Student: Which surface of the target, dihydroneopterin aldolase, does this 67-residue minibinder cover?

The target sequence: MDKLILKGIRFHGHHGVPEAERQVGGHYEVDATLRCALANSGNTDALADTVNYAEVVARIVEIGTQQSFQLIEALAENIASVILEQFAVDEVHLTVKKLNPPIEQPIDYFAVEIFRNA

The starting binder: SSKLEALLKYSNIYVRNNNPNSIDPVRYLYKKLKEILDRGDDISDDERRRIEDALRRAEEFIRRAEQ

Structure prediction before any mutation:
Amino acid sequence: MDKLILKGIRFHGHHGVPEAERQVGGHYEVDATLRCALANSGNTDALADTVNYAEVVARIVEIGTQQSFQLIEALAENIASVILEQFAVDEVHLTVKKLNPPIEQPIDYFAVEIFRNA
Amino acid sequence: SSKLEALLKYSNIYVRNNNPNSIDPVRYLYKKLKEILDRGDDISDDERRRIEDALRRAEEFIRRAEQ
């Protein structure tokens, strides 16, 4: 099962249930694994025959920075939908982390992990 | 002003819980509070003192976290 792997996509985003948290913003990290066929582009050596990973990264960061969600699972769902709509991928596996969430007890991150297919 | 209160609130939370892994959000909050202080518009003397106090504590946090 061929996959493109994008790890450690970081951005500053304005997500969270409290309005104050959305006003301040916070740090997020996305991992994306995309199921798609790589044999053709591996044979042709042509960018046009593959999923442009730089465009996928740019789209994830665009969503994460320019939209605001209360729940990070809503952020993750939106990212998955856009990837499946705009790129030639069959499945997407996402982990979306809210790094150092601003809660009284310190934790390193809160995350959701989703799997979606076309 | 509501943004200032949110910045002060979250700066205080991160500094109080004293987790060195939170250095990135503390640096971000420092930058935002510093921008407000340097611009000087529409802040009271009390707000100025609160910002200066938060910046001092954030600087101490950053110094410790960087070792």

Tutor: It covers a helical patch with Ala20, Glu21, Gln23 and Val24, the strand residues His12 and His27, and a loop stretch from Asn100 to Asp108. The binder meets them with its first helix, the following loop and the start of its second helix. All structures and binding effects here are computed rather than measured, and may be mistaken.

Student: The starting binder is our working design, then. Its Ala6 rests on target Ala20, while its Tyr28 lies against target His12 and Val24 and hydrogen-bonds to the Val24 backbone. What's the likely effect of alanine 6 to leucine with tyrosine 28 to leucine?

Tutor: Likely a large loss in binding, with no reliable bound arrangement. Leucine cannot make the tyrosine's hydrogen bond and may crowd position 6, but this mutant doesn't separate those effects.

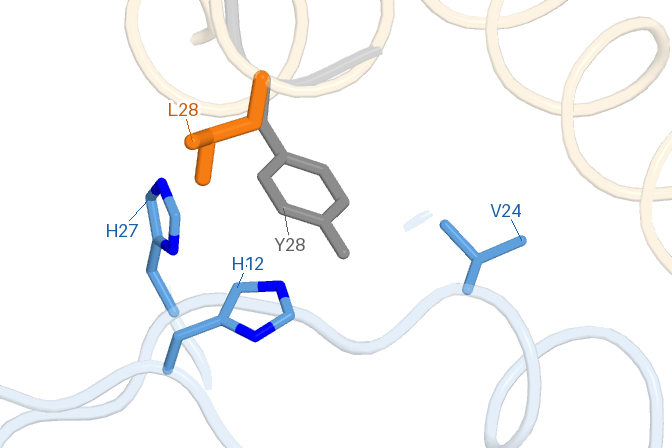
Tyrosine 28 to leucine, overlaid on the earlier design's pose, with the old side chain gray, the new one orange, and target His12, Val24 and His27 blue. Only one of the repeated predictions is pictured each time, with dashes for its possible hydrogen bonds; the description keeps to bonds found in a majority of the models.

Student: Binder Asp24 only grazes target His27. If the binder carried aspartate 24 to asparagine, would its binding get stronger?

Tutor: No, it is predicted to weaken greatly, and its placement becomes uncertain. The negative charge may matter, but so faint a contact doesn't explain the loss.

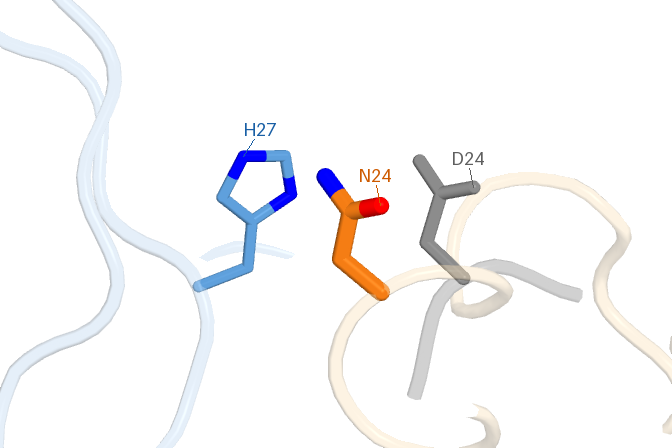
Aspartate 24 to asparagine, beside target His27.

Student: Binder Tyr14 sits against target Asn100 and Pro102 and hydrogen-bonds to the Asn100 backbone. Does tyrosine 14 to serine cost us anything?

Tutor: Yes, predicted binding falls, and no dependable pose emerges. Serine keeps a hydroxyl, but is probably too short to reach that backbone or cover the proline.

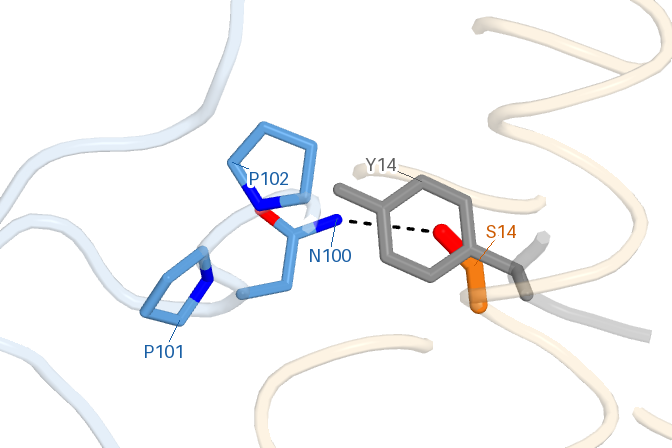
Tyrosine 14 to serine, with target Asn100, Pro101 and Pro102.

Student: In the binder's loop, Ser22 touches target Asn100. What's the likely effect of serine 22 to threonine?

Tutor: Likely a loss. Threonine still touches Asn100, and binder Tyr28 gains a hydrogen bond to target His12, but binder Asn21 loses its backbone hydrogen bond to Asn100. The branched side chain may nudge the loop out of place.

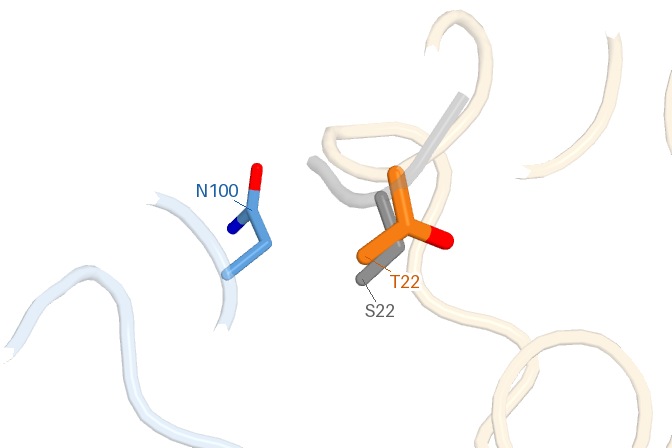
Serine 22 to threonine, next to target Asn100.

Student: Binder Asn17 and Asn19 both lean on target Pro106. Would asparagine 17 to threonine with asparagine 19 to valine strengthen binding?

Tutor: No, we'd expect it to weaken instead. There is no trustworthy pose to inspect. Branching near the backbone may suit this helix-to-loop junction poorly, though either edit could be responsible.

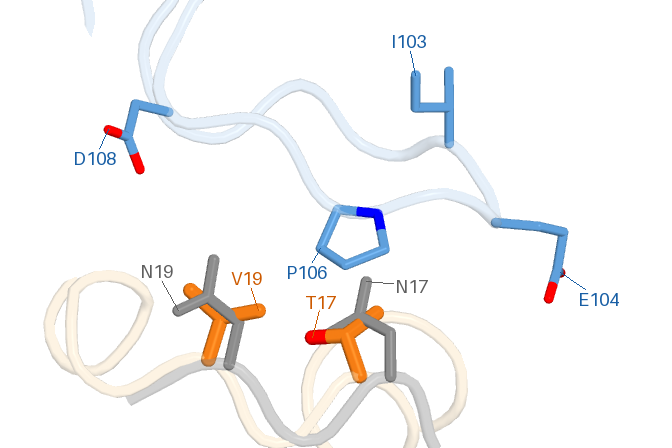
Asparagine 17 to threonine and asparagine 19 to valine, with target Ile103, Glu104, Pro106 and Asp108.

Student: Binder Arg16 forms a salt bridge with target Glu104. Is there a cost to changing arginine 16 to tryptophan?

Tutor: Yes, modelled binding weakens, and the binder has no clear placement. A bulky, rigid ring may fit badly where a flexible, positive side chain faced the glutamate.

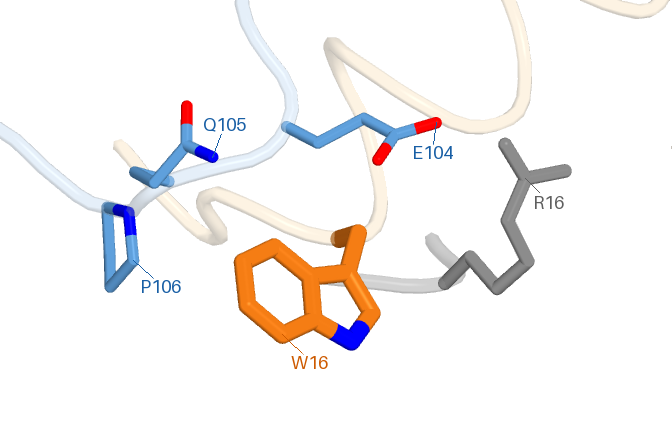
Arginine 16 to tryptophan, near target Glu104, Gln105 and Pro106.

Student: Ile13, in the binder's first helix, just brushes target Pro102, Ile103 and Glu104. What should we expect from isoleucine 13 to leucine?

Tutor: Likely a gain in binding. Leucine settles against those same residues, perhaps because branching farther from the backbone puts its bulk within reach of the target loop. This mutant becomes the working design.

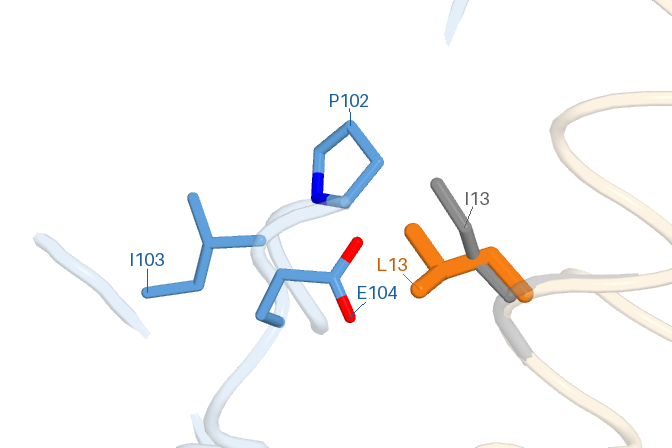
Isoleucine 13 to leucine, with target Pro102, Ile103 and Glu104.

Student: Binder Leu7 lies against target Val24. If the binder carried leucine 7 to arginine, would it bind more strongly?

Tutor: No, the prediction is much weaker binding, without a credible pose. Valine offers a nonpolar surface, so placing a charge against it probably spoils a useful hydrophobic contact.

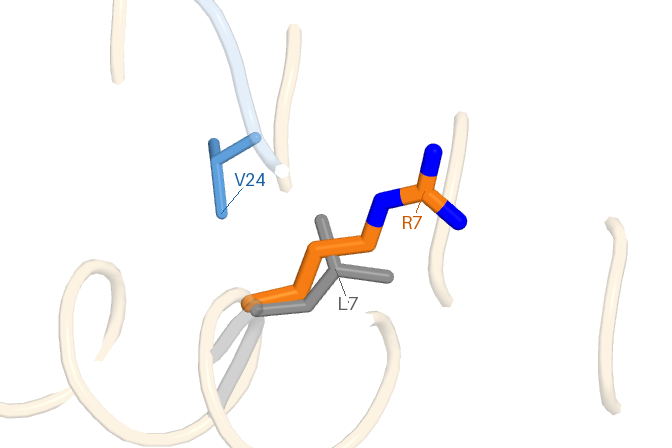
Leucine 7 to arginine, overlaid on the earlier design's pose beside target Val24.

Student: Back to binder Ala6, which rests on target Ala20. Does alanine 6 to methionine cost us anything?

Tutor: Yes, a great deal of predicted binding, and the bound arrangement is unresolved. The helices probably approach too closely for a long side chain, which would also fit the earlier mutant with leucine here.

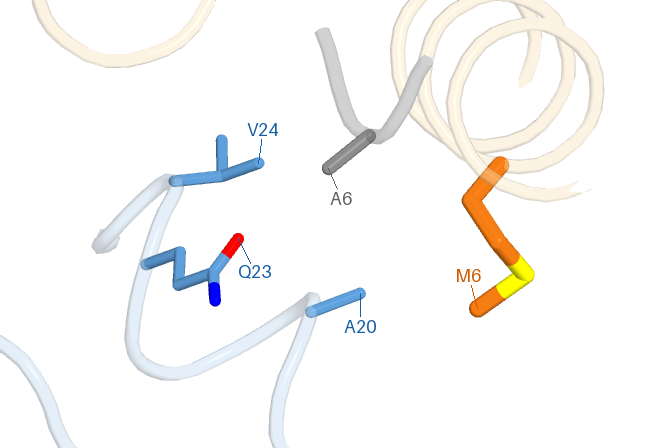
Alanine 6 to methionine, with target Ala20, Gln23 and Val24.

Student: In the working design, Asn17 touches target Pro106 and hydrogen-bonds to the backbone of target Ile103. What's the likely effect of asparagine 17 to glutamine?

Tutor: Likely a gain, and the edit is carried forward. Glutamine makes the same contacts, while binder Leu13 slips off target Glu104, so contacts alone don't explain it. Glutamine's longer reach or greater preference for helices may help.

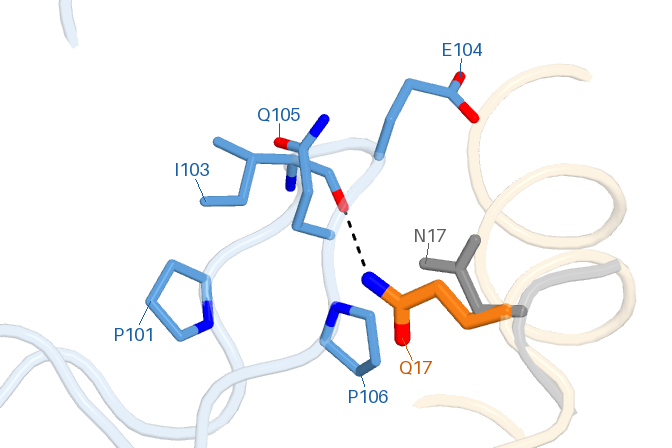
Asparagine 17 to glutamine, by the target loop around Ile103 and Pro106.

Student: Binder Arg16 still pairs with target Glu104. Would arginine 16 to lysine make binding stronger?

Tutor: No, predicted binding stays about the same, so arginine remains. Lysine makes no lasting target contact, suggesting that the salt bridge is dispensable. Tryptophan's penalty may instead have come from its bulk or its lack of charge.

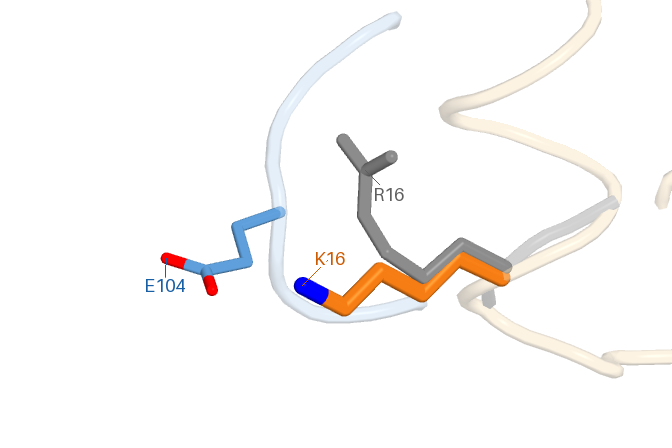
Arginine 16 to lysine, with target Glu104.

Student: Binder Tyr14 still covers target Asn100 and Pro102 and bonds to the Asn100 backbone. Does tyrosine 14 to valine carry a cost?

Tutor: Yes, a large computed loss, with no convincing pose. Both polar serine and nonpolar valine fall short, so the position seems to need tyrosine's reach, ring or distant hydroxyl.

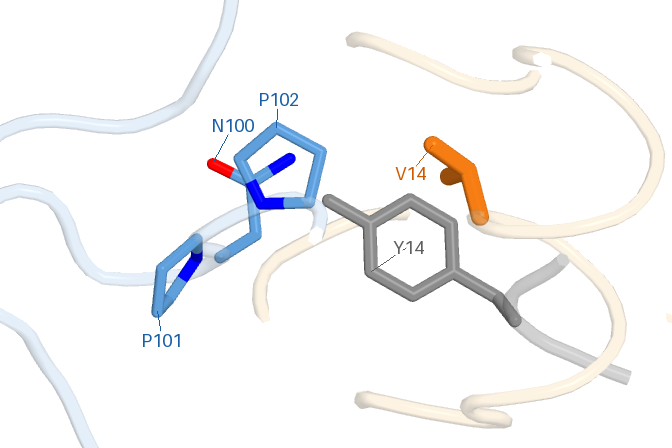
Tyrosine 14 to valine, with target Asn100, Pro101 and Pro102.

Student: Binder Leu13 contacts target Pro102 and Ile103, and binder Gln17 holds the Ile103 backbone and touches Pro106. What's the likely effect of leucine 13 to alanine with glutamine 17 to tyrosine?

Tutor: Likely a loss. Alanine has no stable contact, and the new tyrosine lies on target Ile103 and Glu104 without the backbone hydrogen bond. Binder Tyr14 also stops packing against target Asn100, and binder Arg16 loses its salt bridge. The hold on the loop seems to loosen, though neither edit can be singled out.

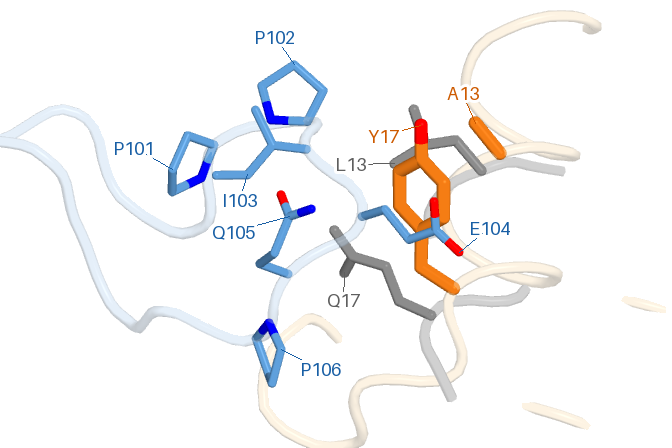
Leucine 13 to alanine and glutamine 17 to tyrosine, along target Pro101 to Pro106.

Student: Binder Lys3 skims target Gln23, and binder Ser22 now only brushes target Asn100. If the binder carried lysine 3 to tyrosine and serine 22 to alanine, would binding get stronger?

Tutor: Yes, it is predicted to, and both edits join the working design. Tyrosine lies against Gln23, and alanine tucks against Asn100. A broad ring and a compact methyl group may each fit more snugly, but the gain belongs to the pair.

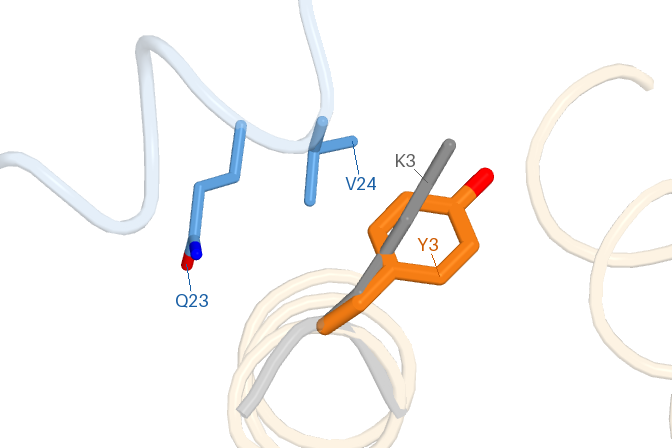
Lysine 3 to tyrosine, with target Gln23 and Val24.

Student: Binder Leu7 meets target Val24, and Pro25, in the binder's second helix, meets target Asn100. Does leucine 7 to glutamate with proline 25 to aspartate cost us anything?

Tutor: Yes, binding is expected to drop. Aspartate hydrogen-bonds to target His27 and Asn100, and binder Leu29 reaches Val24, but glutamate hardly touches that valine. Binder Ser2, Tyr10 and Tyr28 lose their respective hydrogen bonds to target Gln23 and the Glu21 and Val24 backbones. Charge at position 7 is again a suspect, though it isn't isolated here.

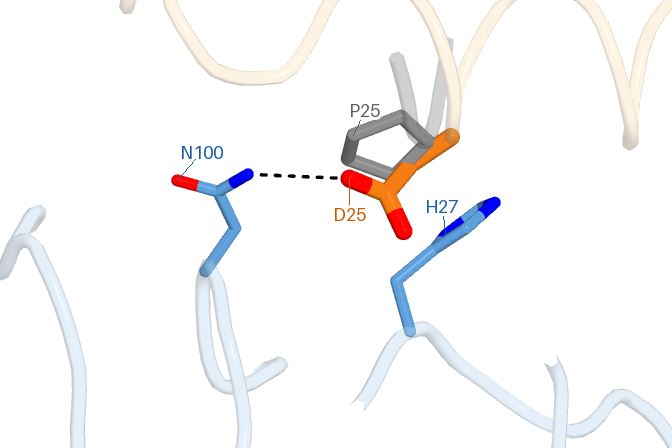
Proline 25 to aspartate, with target His27 and Asn100.

Student: Binder Tyr10 spans target Ala20, Glu21, Val24 and Pro102 and bonds to the Glu21 backbone. Binder Tyr14 holds target Asn100 and Pro102. What's the likely effect of tyrosine 10 to leucine with tyrosine 14 to leucine?

Tutor: Likely a large loss. Leu10 keeps only Val24 and Pro102, and Leu14 scarcely reaches Asn100. Binder Asn21 and Tyr28 lose their backbone hydrogen bonds with the target, while binder Asn19 trades its contact with target Pro106 for a hydrogen bond to Asp108. Together, the tyrosines seem to seat the binder in a way that hydrophobicity alone cannot.

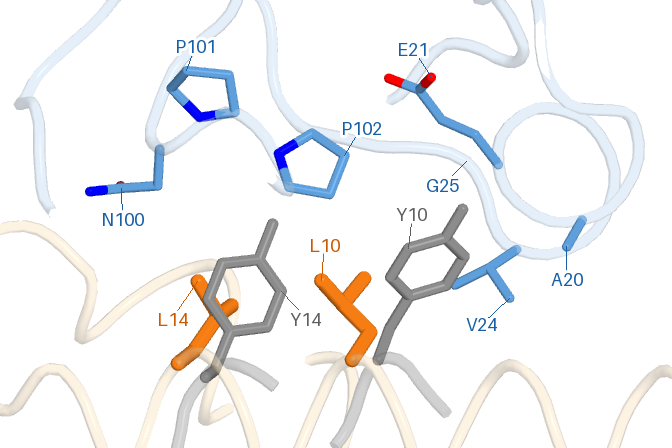
Tyrosine 10 to leucine and tyrosine 14 to leucine, with target Ala20, Glu21, Val24, Asn100 and Pro102.

Student: Glu52, in the binder's third helix, has no consistent contact with the target. Would glutamate 52 to arginine strengthen binding?

Tutor: No, modelled binding stays about level, and the edit is left out. Arginine doesn't engage the target either, so the charge reversal is probably too remote to matter.

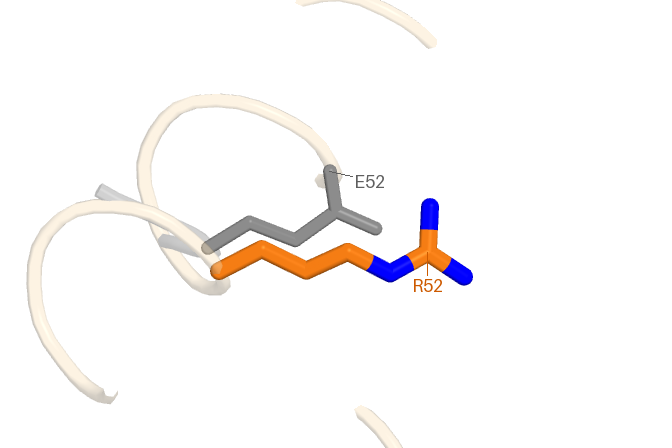
Glutamate 52 to arginine, with no target residue near enough to show.

Student: Binder Pro25 rests against target Asn100. Does proline 25 to glutamine cost us anything?

Tutor: No, predicted binding holds, though proline stays. Glutamine touches target His27 as well as Asn100, while binder Asn21 loses its backbone hydrogen bond to Asn100. Those changes may cancel.

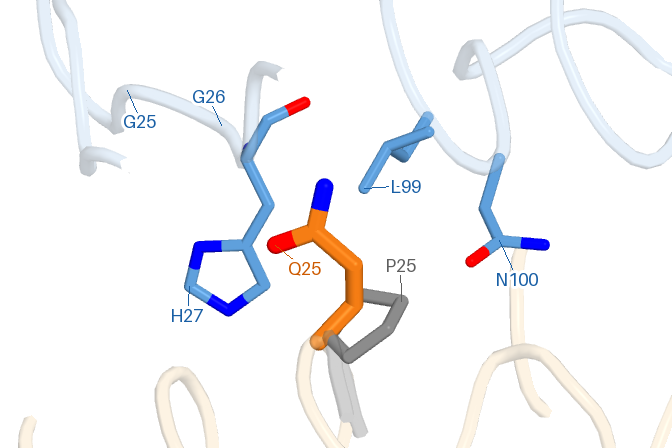
Proline 25 to glutamine, near target His27, Leu99 and Asn100.

Student: Binder Leu13 sits on target Pro102 and Ile103. What's the likely effect of leucine 13 to tyrosine?

Tutor: Likely no real change, so leucine is kept. Tyrosine extends the contact to target Glu104, and binder Gln17 now touches Glu104 and Gln105 and bonds to the latter's backbone. However, the binder loses its Arg16 salt bridge, Ser2's hydrogen bond to target Gln23 and Asn21's to target Asn100. The larger ring appears to trade some interactions for others.

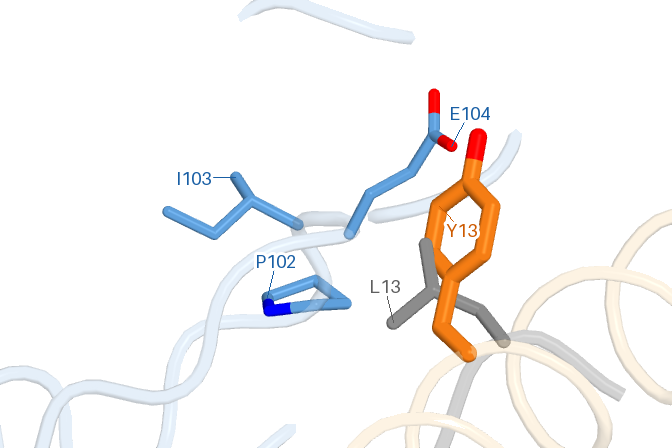
Leucine 13 to tyrosine, with target Pro102, Ile103 and Glu104.

Student: Which design comes out best overall?

Tutor: The working design carrying isoleucine 13 to leucine, asparagine 17 to glutamine, lysine 3 to tyrosine and serine 22 to alanine. It is predicted to bind far better than the starting binder, and its interface is modelled with confidence.

Its sequence: SSYLEALLKYSNLYVRQNNPNAIDPVRYLYKKLKEILDRGDDISDDERRRIEDALRRAEEFIRRAEQ

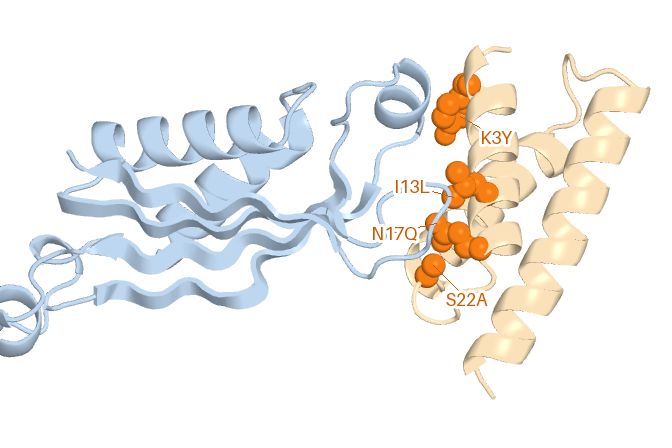
The whole final complex, with the target pale blue, the binder pale orange and the side chains that differ from the start as orange spheres.

Student: So what does this target want from a binder?

Tutor: The predictions favor a helix that bridges the target's helical patch and its loop, with tyrosines at binder positions 10, 14 and 28 that both cover surface and hydrogen-bond to the target backbone. The evidence is clearest for Tyr14, since the others changed only in pairs. Facing target Ala20 and Val24, they favor a small residue at binder position 6 and a hydrophobic one at 7.

Along the target loop, they favor leucine or tyrosine at binder position 13 and glutamine at 17, with tyrosine at 3 and alanine at 22 helping as a pair. Binder position 16 accepts arginine or lysine, and 25 accepts proline or glutamine.

They argue against bulk at binder position 6, charge at 7, smaller side chains at 14, tryptophan at 16, threonine at 22 and asparagine in place of Asp24. Added contacts are not enough in these predictions when they come at the expense of the hydrogen bonds already in place.